Side-chain substitutions in a minibinder for Cindoxin

The target was Cindoxin, from Actinomycetes: MNVIILYGTESGNAEMVADDVAEFLGDNDFDATVTAMDDFDVTGFDDLTAGDTRLLLITSTYGEGGLPATAEPLHSELSGSRPDLTGIEFLAFGLGDSTYETYNNAVDVLSAAFTDLGARLVGEIGRHDAASGEDPSEIAIDWARVALVESAALAV

The starting binder was an 89-residue miniprotein: MTKDERKEERRRERRAGRMSEEQAEATDANIESNRATARYLSYLKGLREARAEGLDVSPLSSAEIERLIAEATPEMIALNRADSGPPPQ

Computed backbone of the complex, before any changes:
């Protein structure tokens, strides 16, 4: 199984988490790569519908519940060109802060944009809470172990 | 090269031409601070757990371990908020 991790970040935490999750997946026999959301061309989705590749979206929520700067171009392109994402499977993990009503809003907005265009969300969205004081990479890896590694083992 | 150094190199390559050197340095400083604080807290919590299981794992007293955890936790929260921080005014 190949996994393409797309991250959206303002200050780098989601990029750090993406790299740490990719390393964990690589240690578990996945082929995982990391790309910034603002460096991903939506025409690249056409190549994914033909393969055994899943997307993993990792994004923070910034400001008043908005998308981080690196995620904005992807969301705008999805809204504008509206590519057909039928046949694409994705997972999503959010970095948020439960002291705000907009907790993890960005991952929900992006996930909805993907599913509105025909992509299938696999499993439940993973979430980290800045207010918890927990290591976001540890939480994301624990989530990915269940969502990607253990689920693949059970699908025999 | 260590796994951490390989990740740092990949970040630099991804950011080439897309991010100013000053922004990249600030981002990497934030990542390094997060990683260092998270590792320190993980170490302290590991001492707490081992001692609760009856292991003699450190000359620090239980009170000292709890004080150090309490001192570091707000820093971890602040570092987490760098990417999930309060909305702009």
């Amino acid at each position: 199984m190949n996994v393409i991790i797309l991250y959206g970040t303002e200050s780098g935490n989601a990029e750090m988490v993406a790299d740490d999750v990719a390393e964990f997946l690589g240690d578990n026999d996945f082929d995982a790569t990391v790309t910034a959301m603002d460096d991903f061309d939506v025409t690249g989705f056409d190549d994914l519908t033909a393969g055994d590749t899943r997307l993993l979206l990792i994004t923070s929520t910034y400001g008043e519940g908005g998308l981080p700067a690196t995620a904005e171009p992807l969301h705008s392109e999805l809204s504008g060109s509206r590519p057909d994402l039928t046949g694409i499977e994705f997972l999503a993990f959010g970095l948020g802060d439960s002291t705000y009503e907009t907790y993890n809003n960005a991952v929900d907005v992006l996930s909805a944009a993907f599913t509105d265009l025909g992509a299938r969300l696999v499993g439940e969205i993973g979430r980290h809470d800045a207010a918890s004081g927990e290591d976001p990479s540890e939480i994301a890896i624990d989530w990915a172990r269940v969502a990607l590694v253990e689920s693949a083992a059970l699908a025999v | 090269m260590t796994k951490d150094e390989r990740k740092e190199e990949r970040r630099r390559e991804r950011r080439a031409g897309r991010m100013s050197e000053e922004q990249a340095e600030a981002t990497d400083a934030n990542i390094e601070s997060n990683r260092a604080t998270a590792r320190y807290l993980s170490y302290l919590k590991g001492l707490r757990e081992a001692r609760a299981e009856g292991l003699d794992v450190s000359p620090l007293s239980s009170a000292e371990i709890e004080r150090l955890i309490a001192e570091a936790t707000p820093e971890m929260i602040a570092l987490n908020r760098a990417d999930s921080g309060p909305p702009p005014q």

All structures and effects on binding described here were computed, not measured.

The first candidate combined binder substitutions R35S, N80E and A82H. R35 in helix 2 had formed a salt bridge with target D20. In helix 3, N80 had hydrogen-bonded to target N13, A130 and E134, and A82 through its backbone to target S11. The variant was predicted to perform far worse than the starting design, which remained the current lead. No reliable bound structure emerged. Trading a positive charge for a negative one plausibly suited this acidic target poorly, though no single substitution could be blamed.

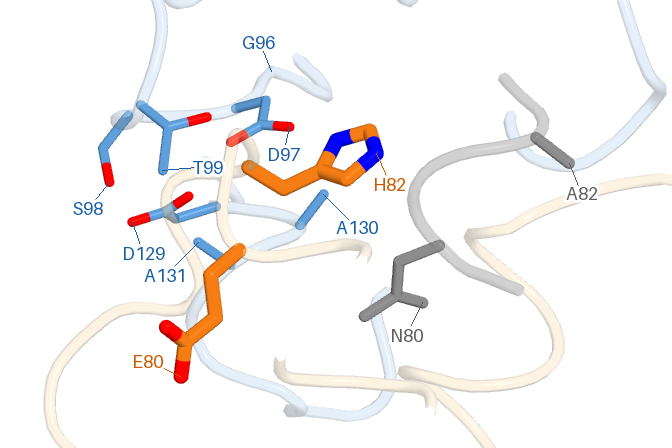
N80E and A82H overlaid on the earlier pose near target D97 and A130, with old side chains gray, new ones orange and target residues blue. In every panel, a dashed line is a polar contact in that particular model; the text follows the consensus of the predictions, so the two can differ.

The next candidate carried R11N and N30R. R11 in helix 1 had paired with target D19, and N30 in helix 2 had hydrogen-bonded to target S11 and N13. The pair yielded a binder predicted to grip less firmly than the current lead. Binder N11 hardly reached the target, and R30 kept only the bond to S11. Losing a salt bridge and a hydrogen bond probably explained the decline.

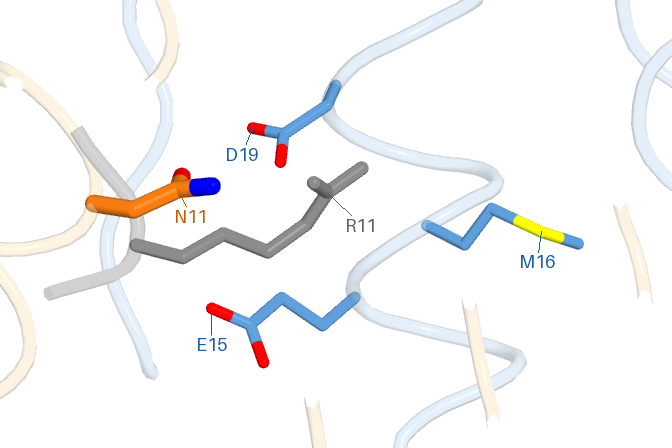
R11N beside target E15, M16 and D19.

R81F and D83Y replaced two charges with aromatic rings. R81 had paired with target D97, while D83, in the loop after helix 3, had hydrogen-bonded to target T9, S60 and backbone groups from E10 to A14. With these substitutions, the modelled complex weakened. F81 rested against target Y100 and Y83 against target N13 and S60, but packing apparently could not replace the polar network.

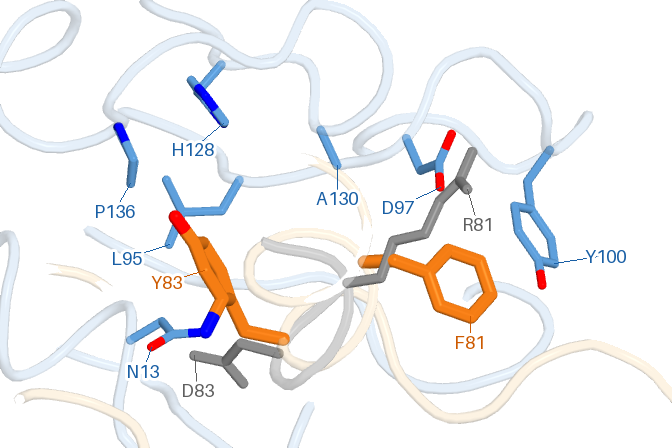
D83Y and R81F near target N13, D97 and Y100.

N34K and A82V altered a helix 2 residue lying against target M16 and the residue whose backbone bonded to target S11. This variant was predicted to perform worse than the current lead. K34 additionally touched target N13 and P136, but V82 lost the backbone bond, and binder D83 lost its bonds to target N13 and A14. Valine, branched close to the backbone, may have distorted this segment.

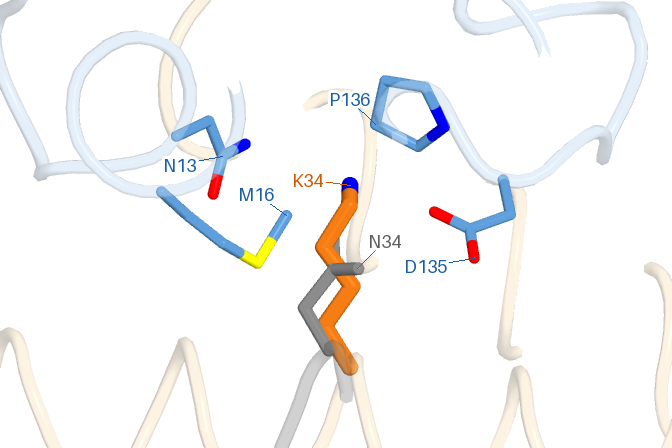
N34K near target N13, M16 and P136.

K3R and R18Q changed two basic residues: K3 in helix 1 had paired with target D27, and R18 in the following loop with target D38 and D39. The resulting binder was predicted to grip about as firmly as the current lead and was not kept. R3 added a salt bridge to target E23, while Q18 lost both of arginine's. Either the effects cancelled or neither mattered much.

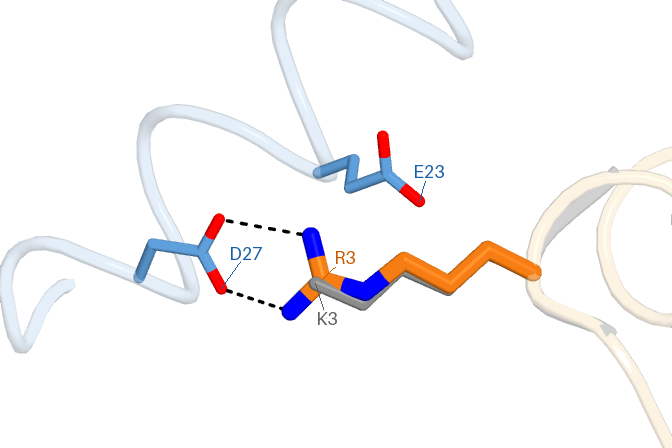
K3R beside target E23 and D27.

R18L and D83S removed the charges facing target D38 and D39 and the target's T9–A14 segment, respectively. The modelled complex weakened. L18 only grazed target D39, and S83 retained just backbone-mediated bonds to target S11 and S60. Since losing R18 had been tolerated in the previous candidate, the missing carboxylate at 83 was the likelier cause.

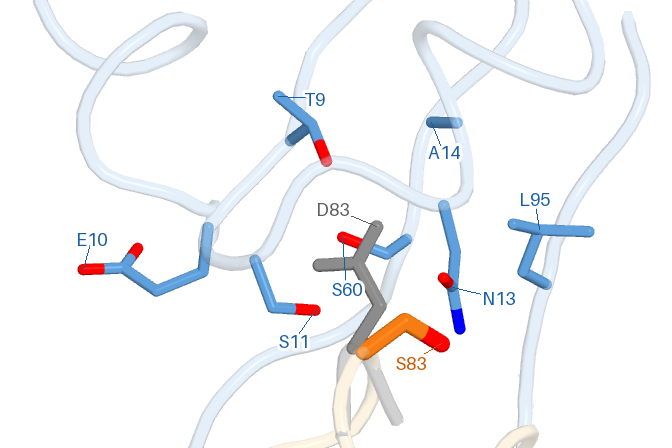
D83S near target T9, S11, N13 and S60.

K3R, at the position facing target E23 and D27, was then combined with S84A. Binder loop residue S84 had touched target G96 and hydrogen-bonded to the backbone of target L95. The variant was predicted to perform better and became the current lead, with both substitutions carried forward. R3 again bridged both acids, while A84 stayed against G96 without the hydrogen bond. A small nonpolar group may be cheaper to bury there than a hydroxyl, though neither substitution was tested alone.

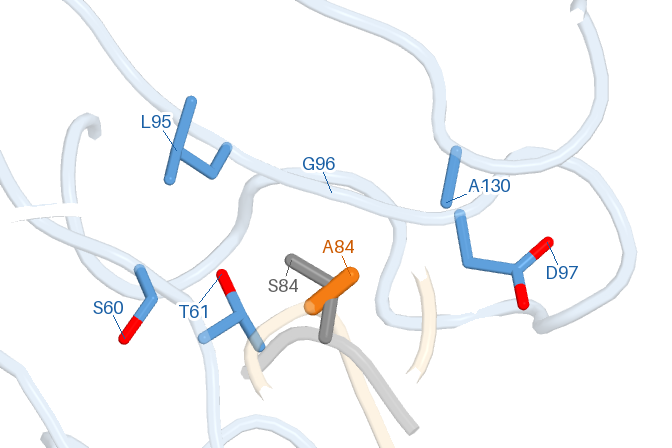
S84A near target L95, G96 and D97.

R14M, I31Q and R81L came next. R14 in helix 1 had hydrogen-bonded to target Y7 and paired with target E15 and D19, I31 in helix 2 had covered target G12 and M16, and R81 had paired with target D97. This binder was predicted to grip far less firmly than the current lead. Its placement was uncertain, but stripping two arginines and a hydrophobic contact plausibly removed too many anchors.

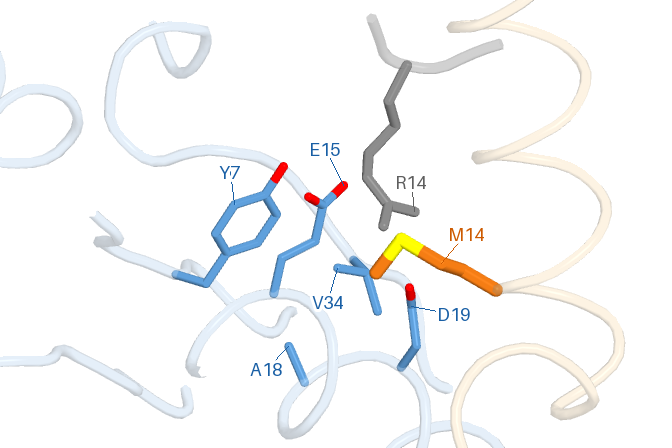
R14M overlaid on the earlier pose near target Y7, E15 and D19.

R3K and R15N changed helix 1 residues that had paired with target E23 and D27, and with target E15, respectively. The modelled complex held about as well as before, and the current lead stayed. K3 kept only the salt bridge to D27, and binder N15 hydrogen-bonded to E15. Both positions seemed tolerant, which hinted that S84A had contributed more than K3R to the earlier gain.

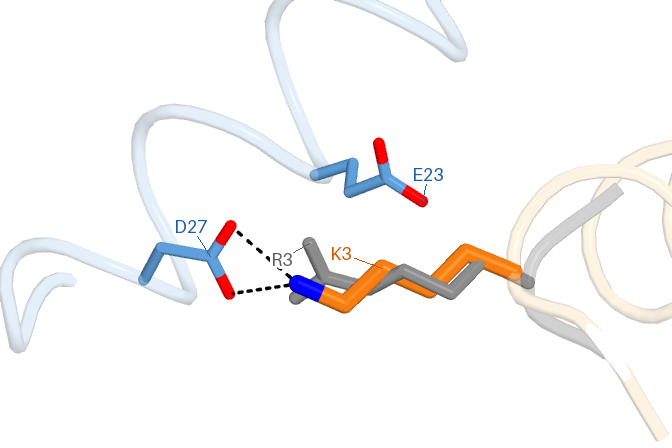
R3K beside target E23 and D27.

A84D and P86S altered the binder's terminal loop, where A84 had touched target G96, and P86 target G63 and Y100. The variant was predicted to perform worse than the current lead. D84 made a backbone bond to G63 but sat near target D97, and S86 had no lasting contact. Charge repulsion and the loss of proline's packing were both plausible causes.

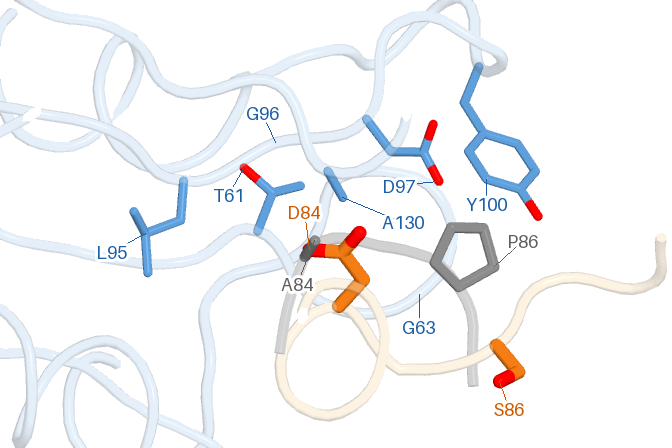
A84D and P86S near target G63, D97 and Y100.

K7E and L41G followed. K7 in helix 1 had paired with target D20 and E23, whereas L41 in helix 2 had only brushed target G133. The binder's predicted grip was far weaker than the current lead's. E7 faced the like charges of target D19 and D20, and binder R3 and R11 each lost a salt bridge. Repulsion probably disturbed helix 1, while G41, which made no stable contact, may have loosened helix 2.

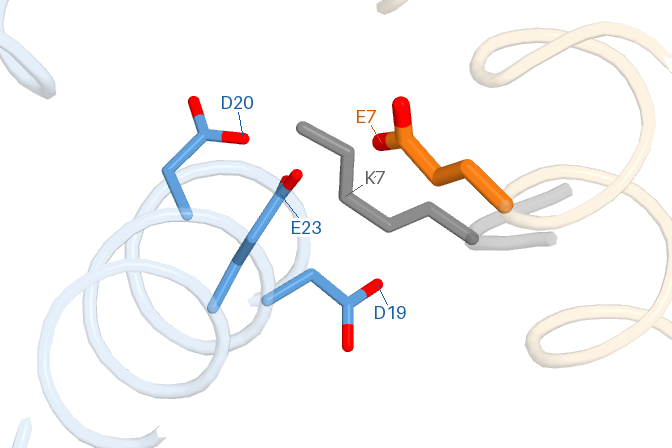
K7E facing target D19, D20 and E23.

R3Q and R14W replaced the arginine paired with target E23 and D27 and the one engaging target Y7, E15 and D19. The modelled complex weakened. Q3 lost contact, W14 lay against a different patch comprising target A36, D38, D39 and T70, and binder K7 lost its salt bridges. Helix 1 appeared to have shifted without these charged anchors.

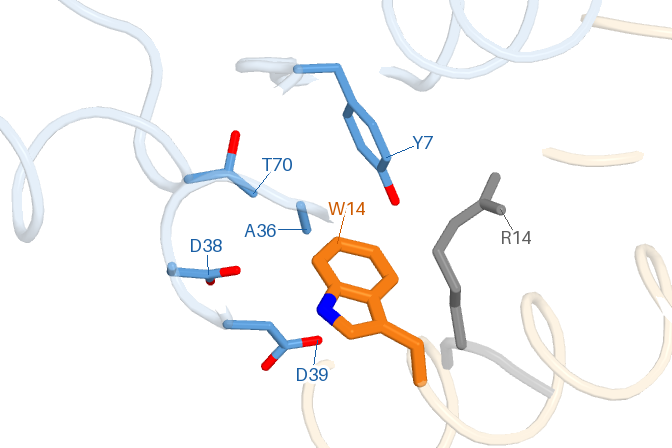
R14W near target A36, D38, D39 and T70, with the old binder overlaid on the new pose.

T27G and D83E changed a helix 2 residue lightly touching target S11, G12 and E15, and the aspartate bonded to the target's T9–A14 segment and S60. The variant was predicted to perform worse than the current lead. G27 scarcely touched the target. E83 kept an extensive hydrogen-bond network, but binder A82 lost its bond to target S11. The longer side chain may have displaced the backbone, or glycine may have destabilized the helix.

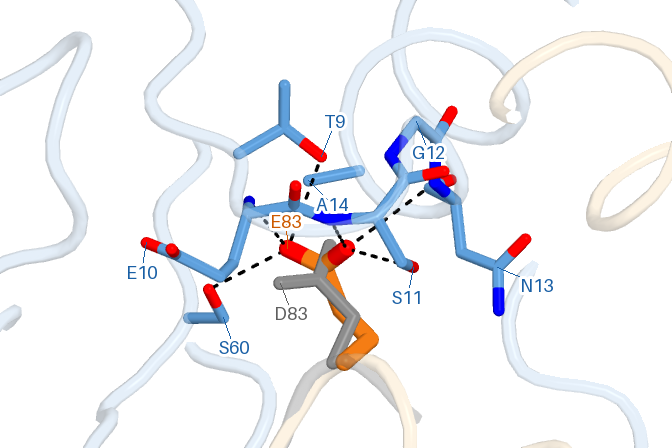
D83E amid target T9–A14 and S60.

L41P and I77E replaced the leucine at the edge of target G133 and a helix 3 isoleucine lying against target A131 and G133. The resulting binder was predicted to grip far less firmly than the current lead, with no dependable docking arrangement. Proline could have broken helix 2, and glutamate probably suited the small, uncharged patch poorly.

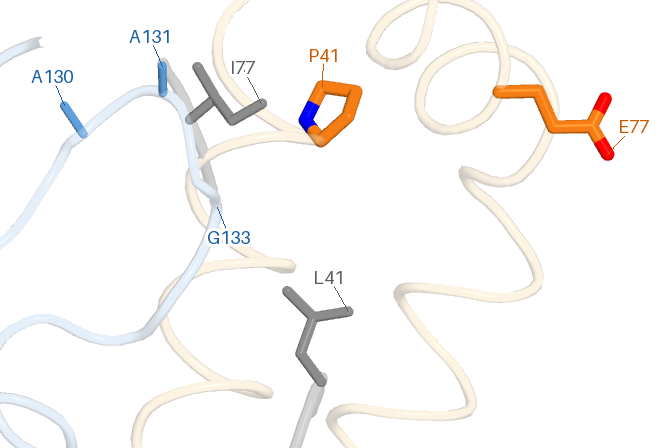
I77E and L41P overlaid on the earlier pose near target A130, A131 and G133.

E8R, E53R and A82R introduced arginines into helices 1, 2 and 3. Neither glutamate had steadily touched the target, and A82 had bonded through its backbone to target S11. The modelled complex strengthened, and this candidate became the current lead with all three retained. R82 kept that bond, and R8 and R53 made no lasting contact. Direct contacts therefore did not explain the gain; longer-range attraction to the acidic target might have.

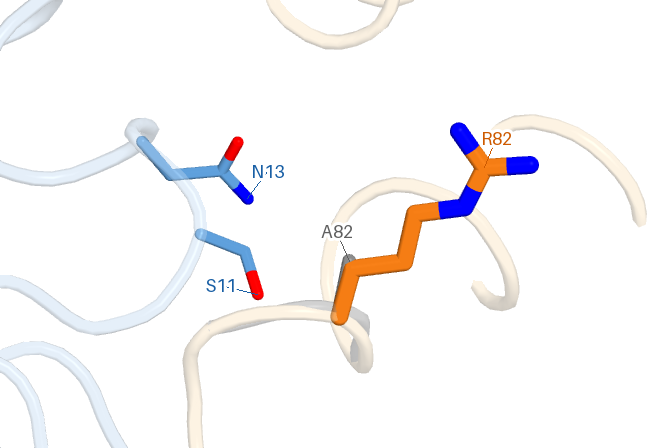
A82R beside target S11 and N13.

A24N and A36R replaced two helix 2 alanines that had no regular contact with the target. The variant was predicted to perform far worse than the current lead and could not be placed with confidence. Interface contacts offered no explanation, but these alanines may have supported the binder's own fold.

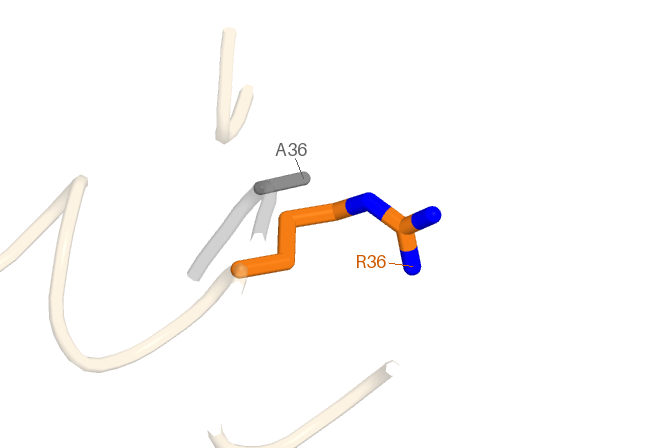
A36R overlaid on the earlier pose, with no target residue close enough to draw.

The best design overall carried K3R, E8R, E53R, A82R and S84A, and was predicted to bind far better than the starting design: MTRDERKRERRRERRAGRMSEEQAEATDANIESNRATARYLSYLKGLREARARGLDVSPLSSAEIERLIAEATPEMIALNRRDAGPPPQ

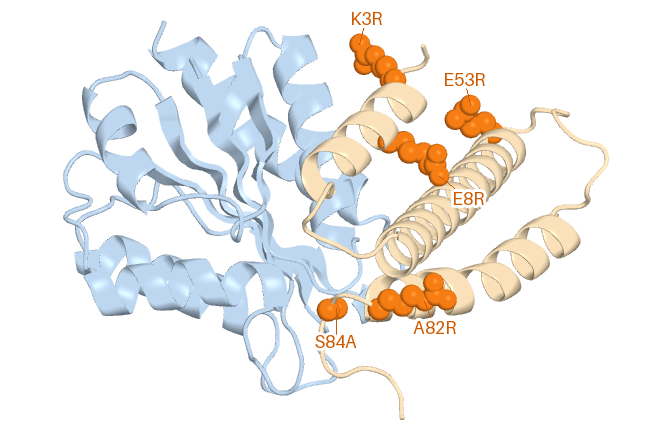
The final complex, with the target pale blue, the binder pale orange and substituted side chains as orange spheres.

Because substitutions came in groups, the lessons for individual positions remained inferences. The predictions favored basic side chains at binder positions 7, 11 and 14, facing target E15, D19, D20 and E23, and at 81, facing target D97. Lysine or arginine served at 3, while 15 and 18 tolerated neutral amides. They also favored aspartate at 83 against the target's T9–A14 segment and S60, an intact backbone bond from 82 to target S11, and alanine at 84 against target G96. The best design retained hydrogen-bonding N30 and N80, and nonpolar I31, I77 and P86.

The predictions disfavored new acids near the target's carboxylates, glycine or proline in helix 2, and larger residues at binder positions 24 and 36. Added positive charge appeared useful, but only where the fold and the polar network around binder D83 could accommodate it.